The binder covers a patch of helices and loops on the nucleoside deoxyribosyltransferase of Mycobacterium virus Wildcat, where acidic side chains lie among exposed hydrophobic ones. Structures and binding outcomes here all come from computational prediction, and none is measured.

Target sequence: MVVYMKTYIAGPMSGIPEYNHPAFNAMAKRLRDVGIDVLNPAEIDAADPHDMPVQPWEFYLRRDLELVAREVDRMVMLPGWRESKGARLEHHVGKALKMEIVYPSRFEEWFEEQQKKAYQYA

Starting nanobody: QVKLEESGGGSVQTGGSLRLTCAASGRITHSLLIGWFRQAPGKEREFVSGIIWSGITLGYADSVKGRFTISRDNAKNTVDLQMNSLKPEDTAIYYCAAASLGVRRNDPEKYKYWGQGTQVTVSS

Backbone model:
């Protein structure tokens, strides 16, 4: 039985222009380019309708923590995650659930490894 | 790339129930957005409900809240819409549609893949 890793992107949003969506979306593209299916909270946020009221921070945190706890096997941490309360909470859950966690210091090596795997399965 | 087929439409009396099924095949990812839309004669398509393939529901139109439930059936590779307490105003052609996550869930122009539609008719 083949088990596909469900990958989630965690990182800072508040206090950054565009809620840092460009960084989230760039990482999602990078992951998809090497064949990794990814759940990207910036894309979930973008699904909201134009007229949806801005929700309190806890609304988004509840949504994202539920997703992380139920659906995610691997977490990719964006630069600056240590300064984000939300990303630190998600990281704590990921550590407790023994997820594979990919840190910014390992991106180049890790993506190289994933590129090789993608060729093997293409 | 993604192929969608609706089923389960038909005629029912007011107060009745129907279950629509959207079968998806092709390139399916966990972040695929599936939306149900409906179009009554002479009206524009309107959003009914949405779900991410991973199973996170993305809400309901106000006119159907409490009566319709969207869900994912992992074993059958379907997205289902359970429609209870049906009213004549629910009469429409119902479409399932798919988009990459990141588009607004209620904007039909952003959905790239559409099913053929299934007629739902609710009589008085």
């Amino acid at each position: 039985m083949v088990v596909y890793m469900k990958t989630y992107i965690a990182g800072p949003m508040s206090g950054i222009p565009e809620y840092n969506h460009p960084a989230f979306n760039a990482m999602a593209k990078r992951l998809r380019d090497v064949g990794i299916d990814v759940l990207n909270p910036a894309e979930i946020d973008a699904a909201d309708p134009h007229d949806m009221p801005v929700q309190p921070w806890e609304f988004y945190l509840r949504r994202d923590l539920e997703l992380v706890a139920r659906e995610v096997d691997r977490m990719v941490m964006l630069p600056g995650w240590r300064e984000s309360k939300g990303a630190r909470l998600e990281h704590h859950v990921g550590k407790a659930l023994k997820m594979e966690i990919v840190y910014p210091s390992r991106f180049e090596e890790w993506f190289e490894e994933q590129q090789k795997k993608a060729y093997q399965y293409a | 790339q993604v192929k969608l087929e609706e089923s389960g439409g038909g005629s029912v009396q007011t107060g009745g129930s129907l279950r629509l099924t959207c079968a998806a095949s092709g390139r399916i990812t966990h972040s695929l957005l599936i939306g149900w839309f409906r179009q009554a004669p002479g009206k524009e398509r309107e959003f009914v409900s949405g779900i991410i393939w991973s199973g996170i529901t993305l809400g309901y139109a106000d006119s159907v809240k409490g009566r319709f439930t969207i869900s994912r059936d992992n074993a059958k590779n379907t997205v289902d819409l359970q429609m209870n307490s049906l009213k004549p105003e629910d009469t429409a052609i119902y479409y399932c549609a798919a988009a990459s996550l990141g588009v607004r869930r209620n904007d039909p122009e952003k959905y790239k893949y559409w099913g053929q539609g299934t007629q739902v008719t609710v009589s008085s």

Numbering runs sequentially along each chain, and residues belong to the binder unless assigned to the target. Initially, CDR1 lies against target Lys6, Asp37 and Leu39, CDR2 against target Leu39, Ile44 and Leu67, and CDR3 along the target stretch from Glu43 to His50. Each step mutates the baseline, the best design so far.

If we make S31Q/V103I, do we lose affinity? Yes, predicted affinity falls sharply. Ser31 in CDR1 grazes target Arg32, Asp37, Val38 and Leu39, while Val103 in CDR3 brushes target Ala46 and Ala47. With both enlarged, the binder cannot be placed reliably. Crowding is plausible, but either mutation could be responsible.

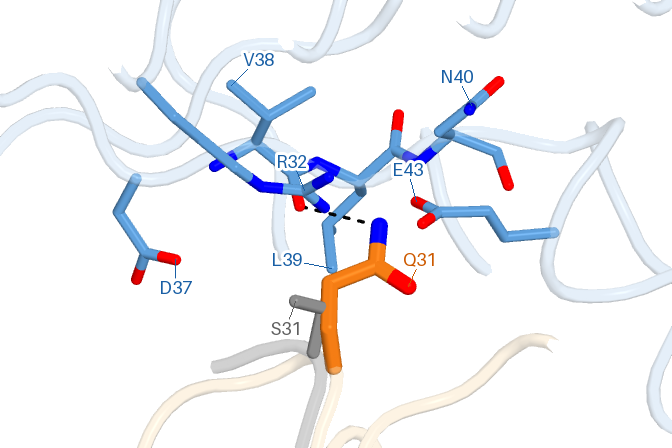
S31Q near target Arg32, Asp37 and Leu39, with the old side chain gray, the new one orange and target residues blue. In every panel, a dashed line is a polar contact in that particular model; the text counts only contacts that most of the models share.

Is S31H/L58A an improvement over the baseline? No, it is a large step backward in predicted binding. A ring replaces the small Ser31, and CDR2 loses most of Leu58, which lightly touches target Ile44 and Ala47. No dependable complex emerges to separate the added bulk from the lost hydrophobic surface.

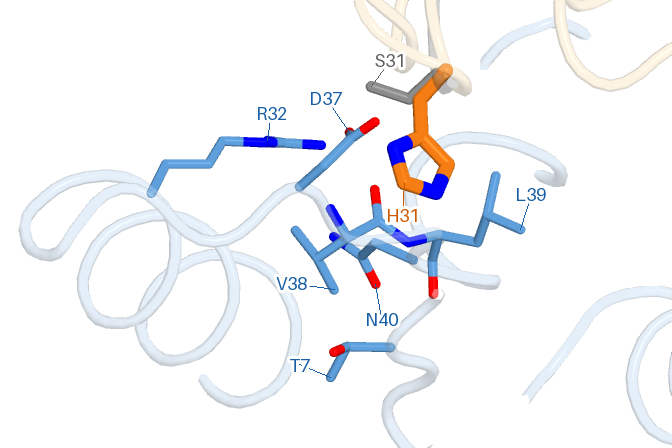
S31H, overlaid on the earlier pose, near target Arg32, Asp37 and Leu39.

Is T29K/G102N worth pursuing? No, it is predicted to bind far worse. Thr29 in CDR1 rests against target Asp37, and Gly102 in CDR3 skims target Glu43 and Ala46. Lysine could in principle pair with the aspartate, but the model finds no convincing arrangement. Asparagine may fit poorly where glycine sits, though this is not tested alone.

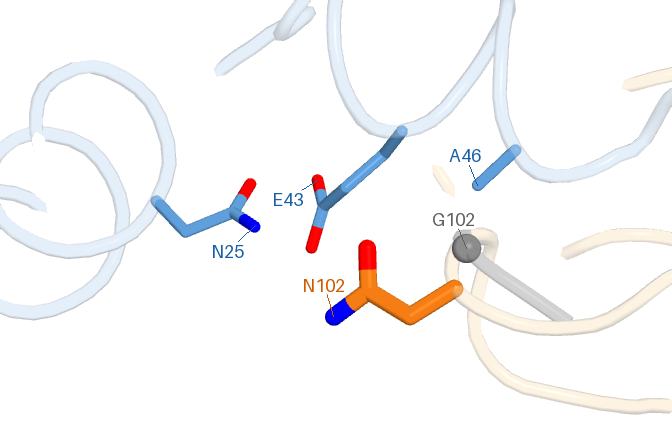
G102N, overlaid on the earlier pose, near target Glu43 and Ala46.

What is the likely effect of H30F? Likely no real change in computed binding, so His30 stays. In CDR1, both rings contact target Lys6 and Leu39, and the backbone hydrogen bond to target Asp37 persists. Phenylalanine exchanges a second hydrogen bond to that aspartate for packing, suggesting that this bond is replaceable. Elsewhere, Ser54 loses contact with target Leu39, and Arg105 its salt bridge to target Asp48.

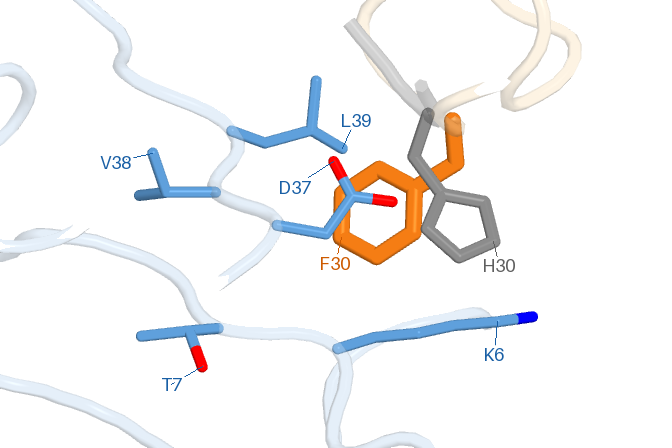
H30F beside target Lys6, Asp37 and Leu39.

Does binding survive L101V/K112Q intact? No, it weakens greatly in the prediction, leaving no trustworthy pose. Leu101 in CDR3 lies against target Glu43 and Ile44, whereas Lys112 has no consistent target contact. Valine's shorter reach is the more obvious suspect, although the lost charge may also matter.

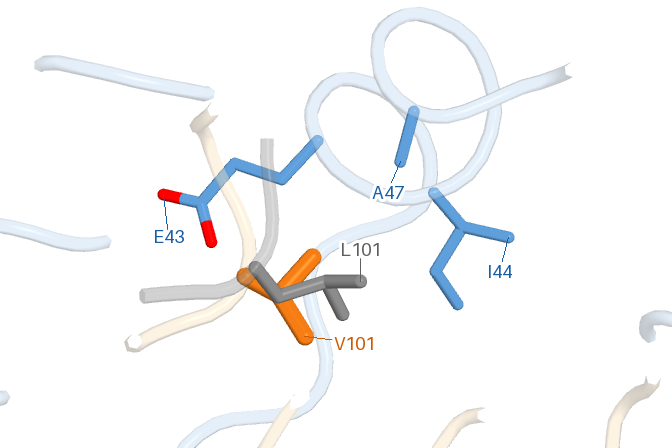
L101V beside target Glu43, Ile44 and Ala47.

Does R104W compromise binding relative to the baseline? Yes, modelled binding suffers badly. Arg104 in CDR3 lies across target Pro49 and His50 and hydrogen-bonds to the histidine. With tryptophan, the binder's placement becomes uncertain. A rigid indole probably cannot reproduce arginine's flexible stalk and polar tip.

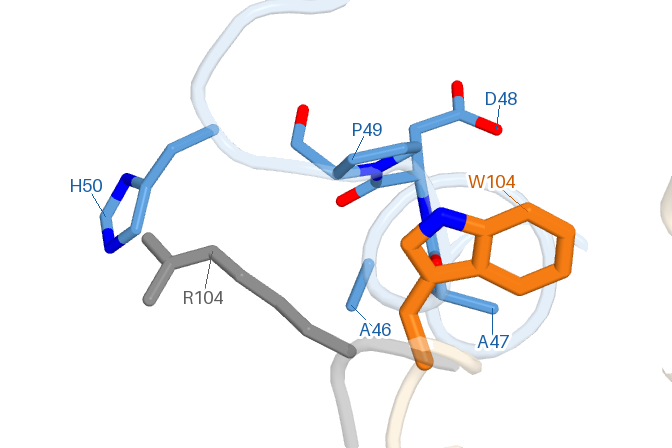
R104W, overlaid on the earlier pose, near target Pro49 and His50.

If we make L58M/N106D, do we lose affinity? No, we gain predicted affinity, and this becomes the baseline. Where Leu58 only brushes the target, Met58 settles against target Ile44, perhaps because its unbranched chain adapts more easily. Asp106 in CDR3 keeps asparagine's contact with target Pro49. The new packing could explain the gain, but the credit belongs to the pair.

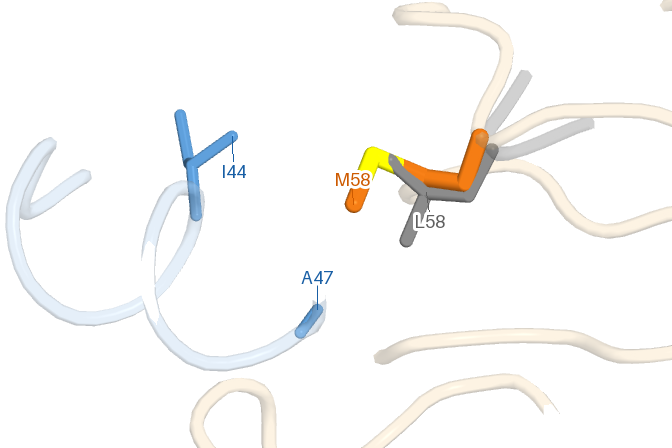
L58M beside target Ile44 and Ala47.

Is S31D an improvement over this baseline? No, computed binding is much poorer, with no reliable docking. Serine's light contacts include both target Arg32 and target Asp37. Aspartate might repel the latter, but since the glutamine and histidine variants also fare badly, limited room is a more general possibility.

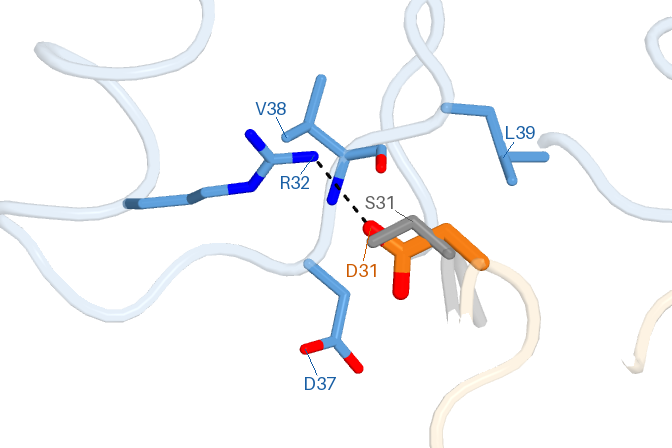
S31D near target Arg32, Asp37, Val38 and Leu39.

Is S54A worth pursuing? Yes, it is predicted to bind better and is carried forward. This CDR2 position contacts target Leu39 before and after. Removing the hydroxyl plausibly suits that hydrophobic neighbour, since burying a polar group costs it its contact with water. The gain comes even as Thr29 loses its contact with target Asp37.

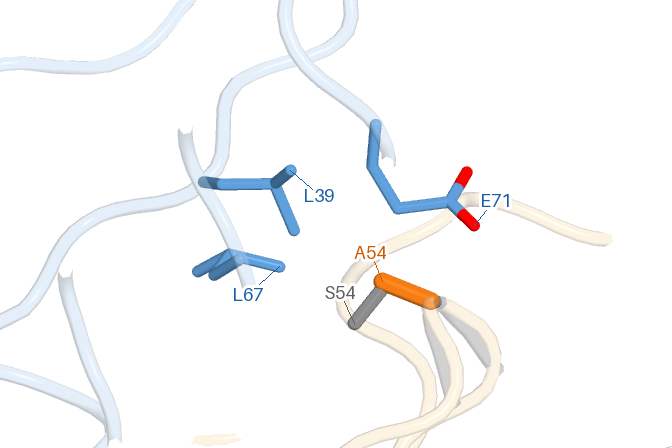
S54A near target Leu39, Leu67 and Glu71.

What is the likely effect of G102S/R105G? Likely a large loss in modelled binding. In the baseline, Gly102 makes a backbone-to-backbone hydrogen bond with target Glu43, which Ser102 merely grazes. Gly105 retains the backbone bond to target Ala47, but gives up arginine's packing against target Ala47 and Pro49 and its salt bridge to target Asp48. New contacts from Ile56 to target Ile44, and from Met58 to target Ala47 and Asp48, apparently cannot offset these CDR3 losses.

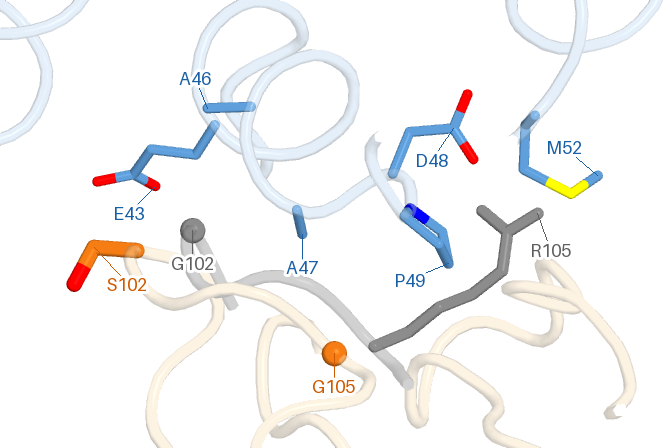
G102S/R105G near target Glu43, Ala47, Asp48 and Pro49.

Does binding survive I52L/A54K intact? No, it is expected to weaken severely, and the complex is poorly defined. Ile52 in CDR2 contacts target Ile44, and Ala54 contacts target Leu39. A long, charged lysine seems ill suited where alanine outperforms serine, though altered branching at position 52 may contribute.

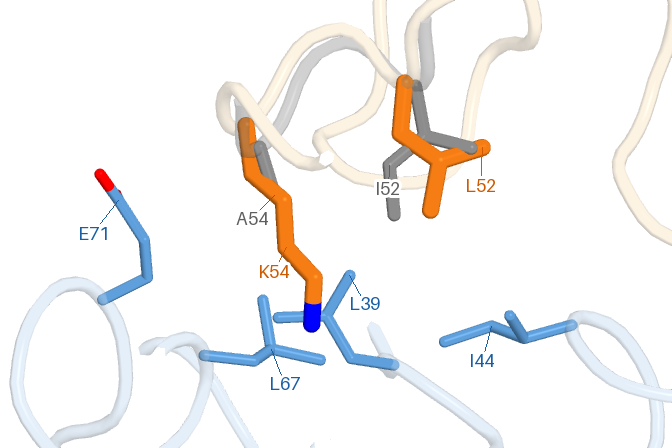
I52L/A54K, overlaid on the earlier pose, near target Leu39, Ile44 and Leu67.

Does L101F compromise binding? Yes, predicted binding drops steeply. Leucine's fit against target Glu43 and Ile44 gives way to an uncertain pose. Phenylalanine is also hydrophobic, so shape appears to matter here, consistent with the earlier valine variant.

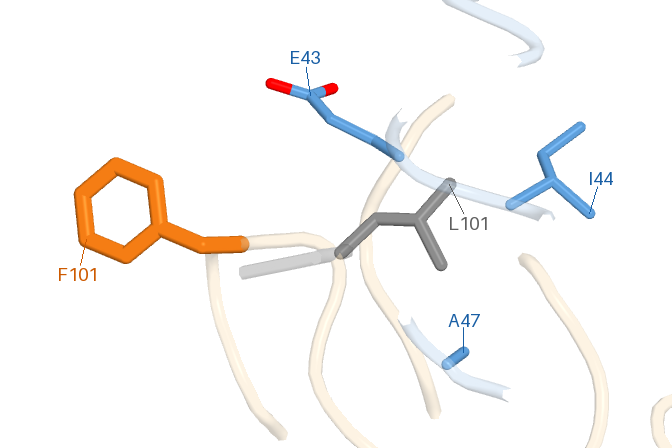
L101F, overlaid on the earlier pose, near target Glu43 and Ile44.

If we make S31D/I56L, do we lose affinity? Yes, computed affinity falls a long way. In place of serine's light touch, Asp31 forms a salt bridge with target Arg32 but sits near target Asp37 and Glu43, whose repulsion may outweigh it. In CDR2, position 56 keeps target Arg63 and trades target Leu67 for Ile44. Given its earlier result alone, S31D is the likelier cause.

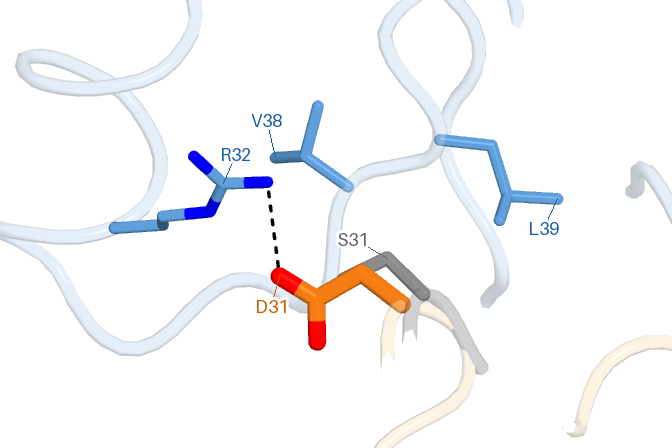
S31D beside target Arg32, Val38 and Leu39.

Is M58W/L101R an improvement over the baseline? No, the prediction is a major setback, without a credible binding geometry. Met58 and Leu101 both lean on target Ile44. Arginine might seem a partner for target Glu43, but charge and extra bulk probably disrupt this shared hydrophobic contact. Neither mutation is isolated.

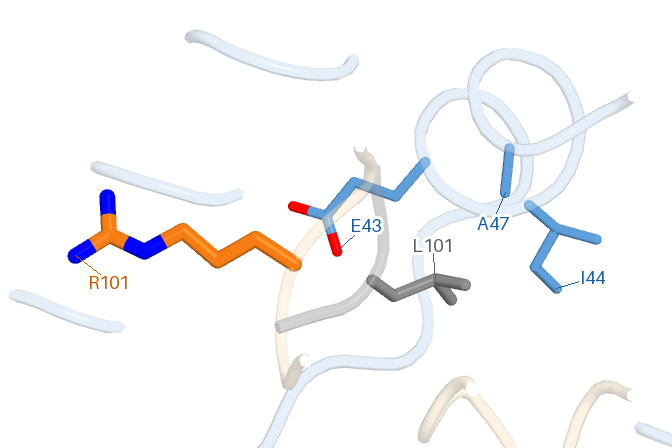
L101R near target Glu43, Ile44 and Ala47.

Is D106G worth pursuing? No, it is predicted to bind worse. Asp106 rests on target Pro49, close to the like-charged target Asp51, while glycine makes no lasting contact. Lost packing or a looser loop may cost more than relieving repulsion saves, even with Met58 now reaching target Ala47.

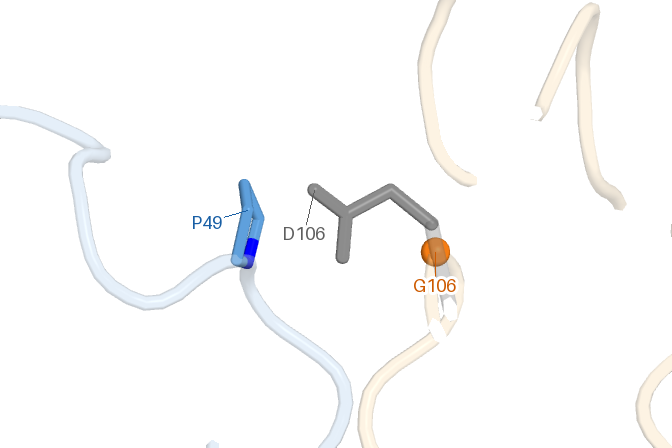
D106G beside target Pro49.

What is the likely effect of I56L/S100D? Likely a gain in predicted binding, and both mutations are kept. Leu56 again exchanges target Leu67 for Ile44 while retaining target Arg63, perhaps consolidating the hydrophobic cluster. Position 100 in CDR3 has no consistent target contact before or after, so contacts cannot explain any share it has in the gain.

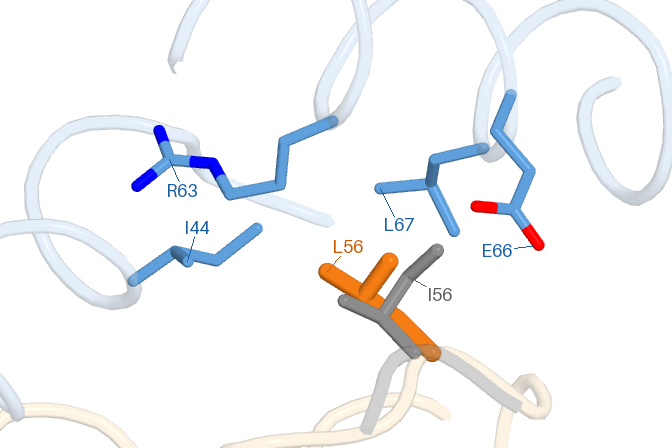
I56L near target Ile44, Arg63 and Leu67.

The best design overall carries S54A/I56L/L58M/S100D/N106D. It is predicted to bind far better than the start, with a confidently modelled interface.

Final sequence: QVKLEESGGGSVQTGGSLRLTCAASGRITHSLLIGWFRQAPGKEREFVSGIIWAGLTMGYADSVKGRFTISRDNAKNTVDLQMNSLKPEDTAIYYCAAADLGVRRDDPEKYKYWGQGTQVTVSS

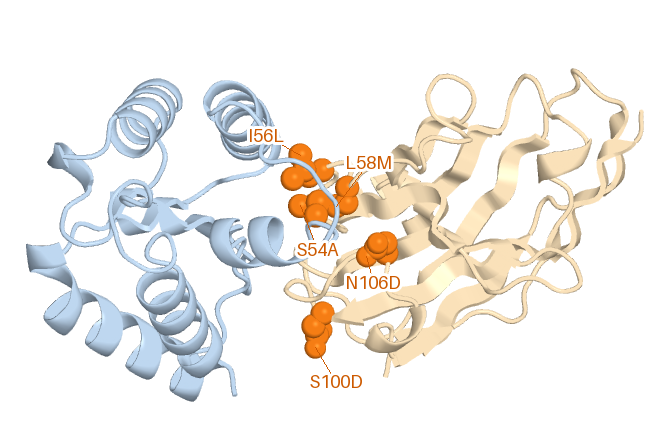
The final complex, with the target pale blue, the binder pale orange and side chains that differ from the start as orange spheres.

For this target, the predictions favor nonaromatic hydrophobic side chains around target Ile44, supplied by Leu56, Met58 and Leu101, and a small nonpolar Ala54 against target Leu39 and Glu71. At position 30, either histidine or phenylalanine serves beside target Lys6 and Asp37. In CDR3, they favor Arg104 hydrogen-bonding to target His50, Arg105 pairing with target Asp48, and a side chain such as Asp106 resting on target Pro49.

They disfavor aspartate at 31, phenylalanine at 101, tryptophan at 104 and glycine at 106. Paired mutations suggest, less firmly, keeping Ser31 and Gly102 small and keeping charge away from positions 54 and 101. A nearby opposite charge on the target is not reason enough to replace a side chain that already fits.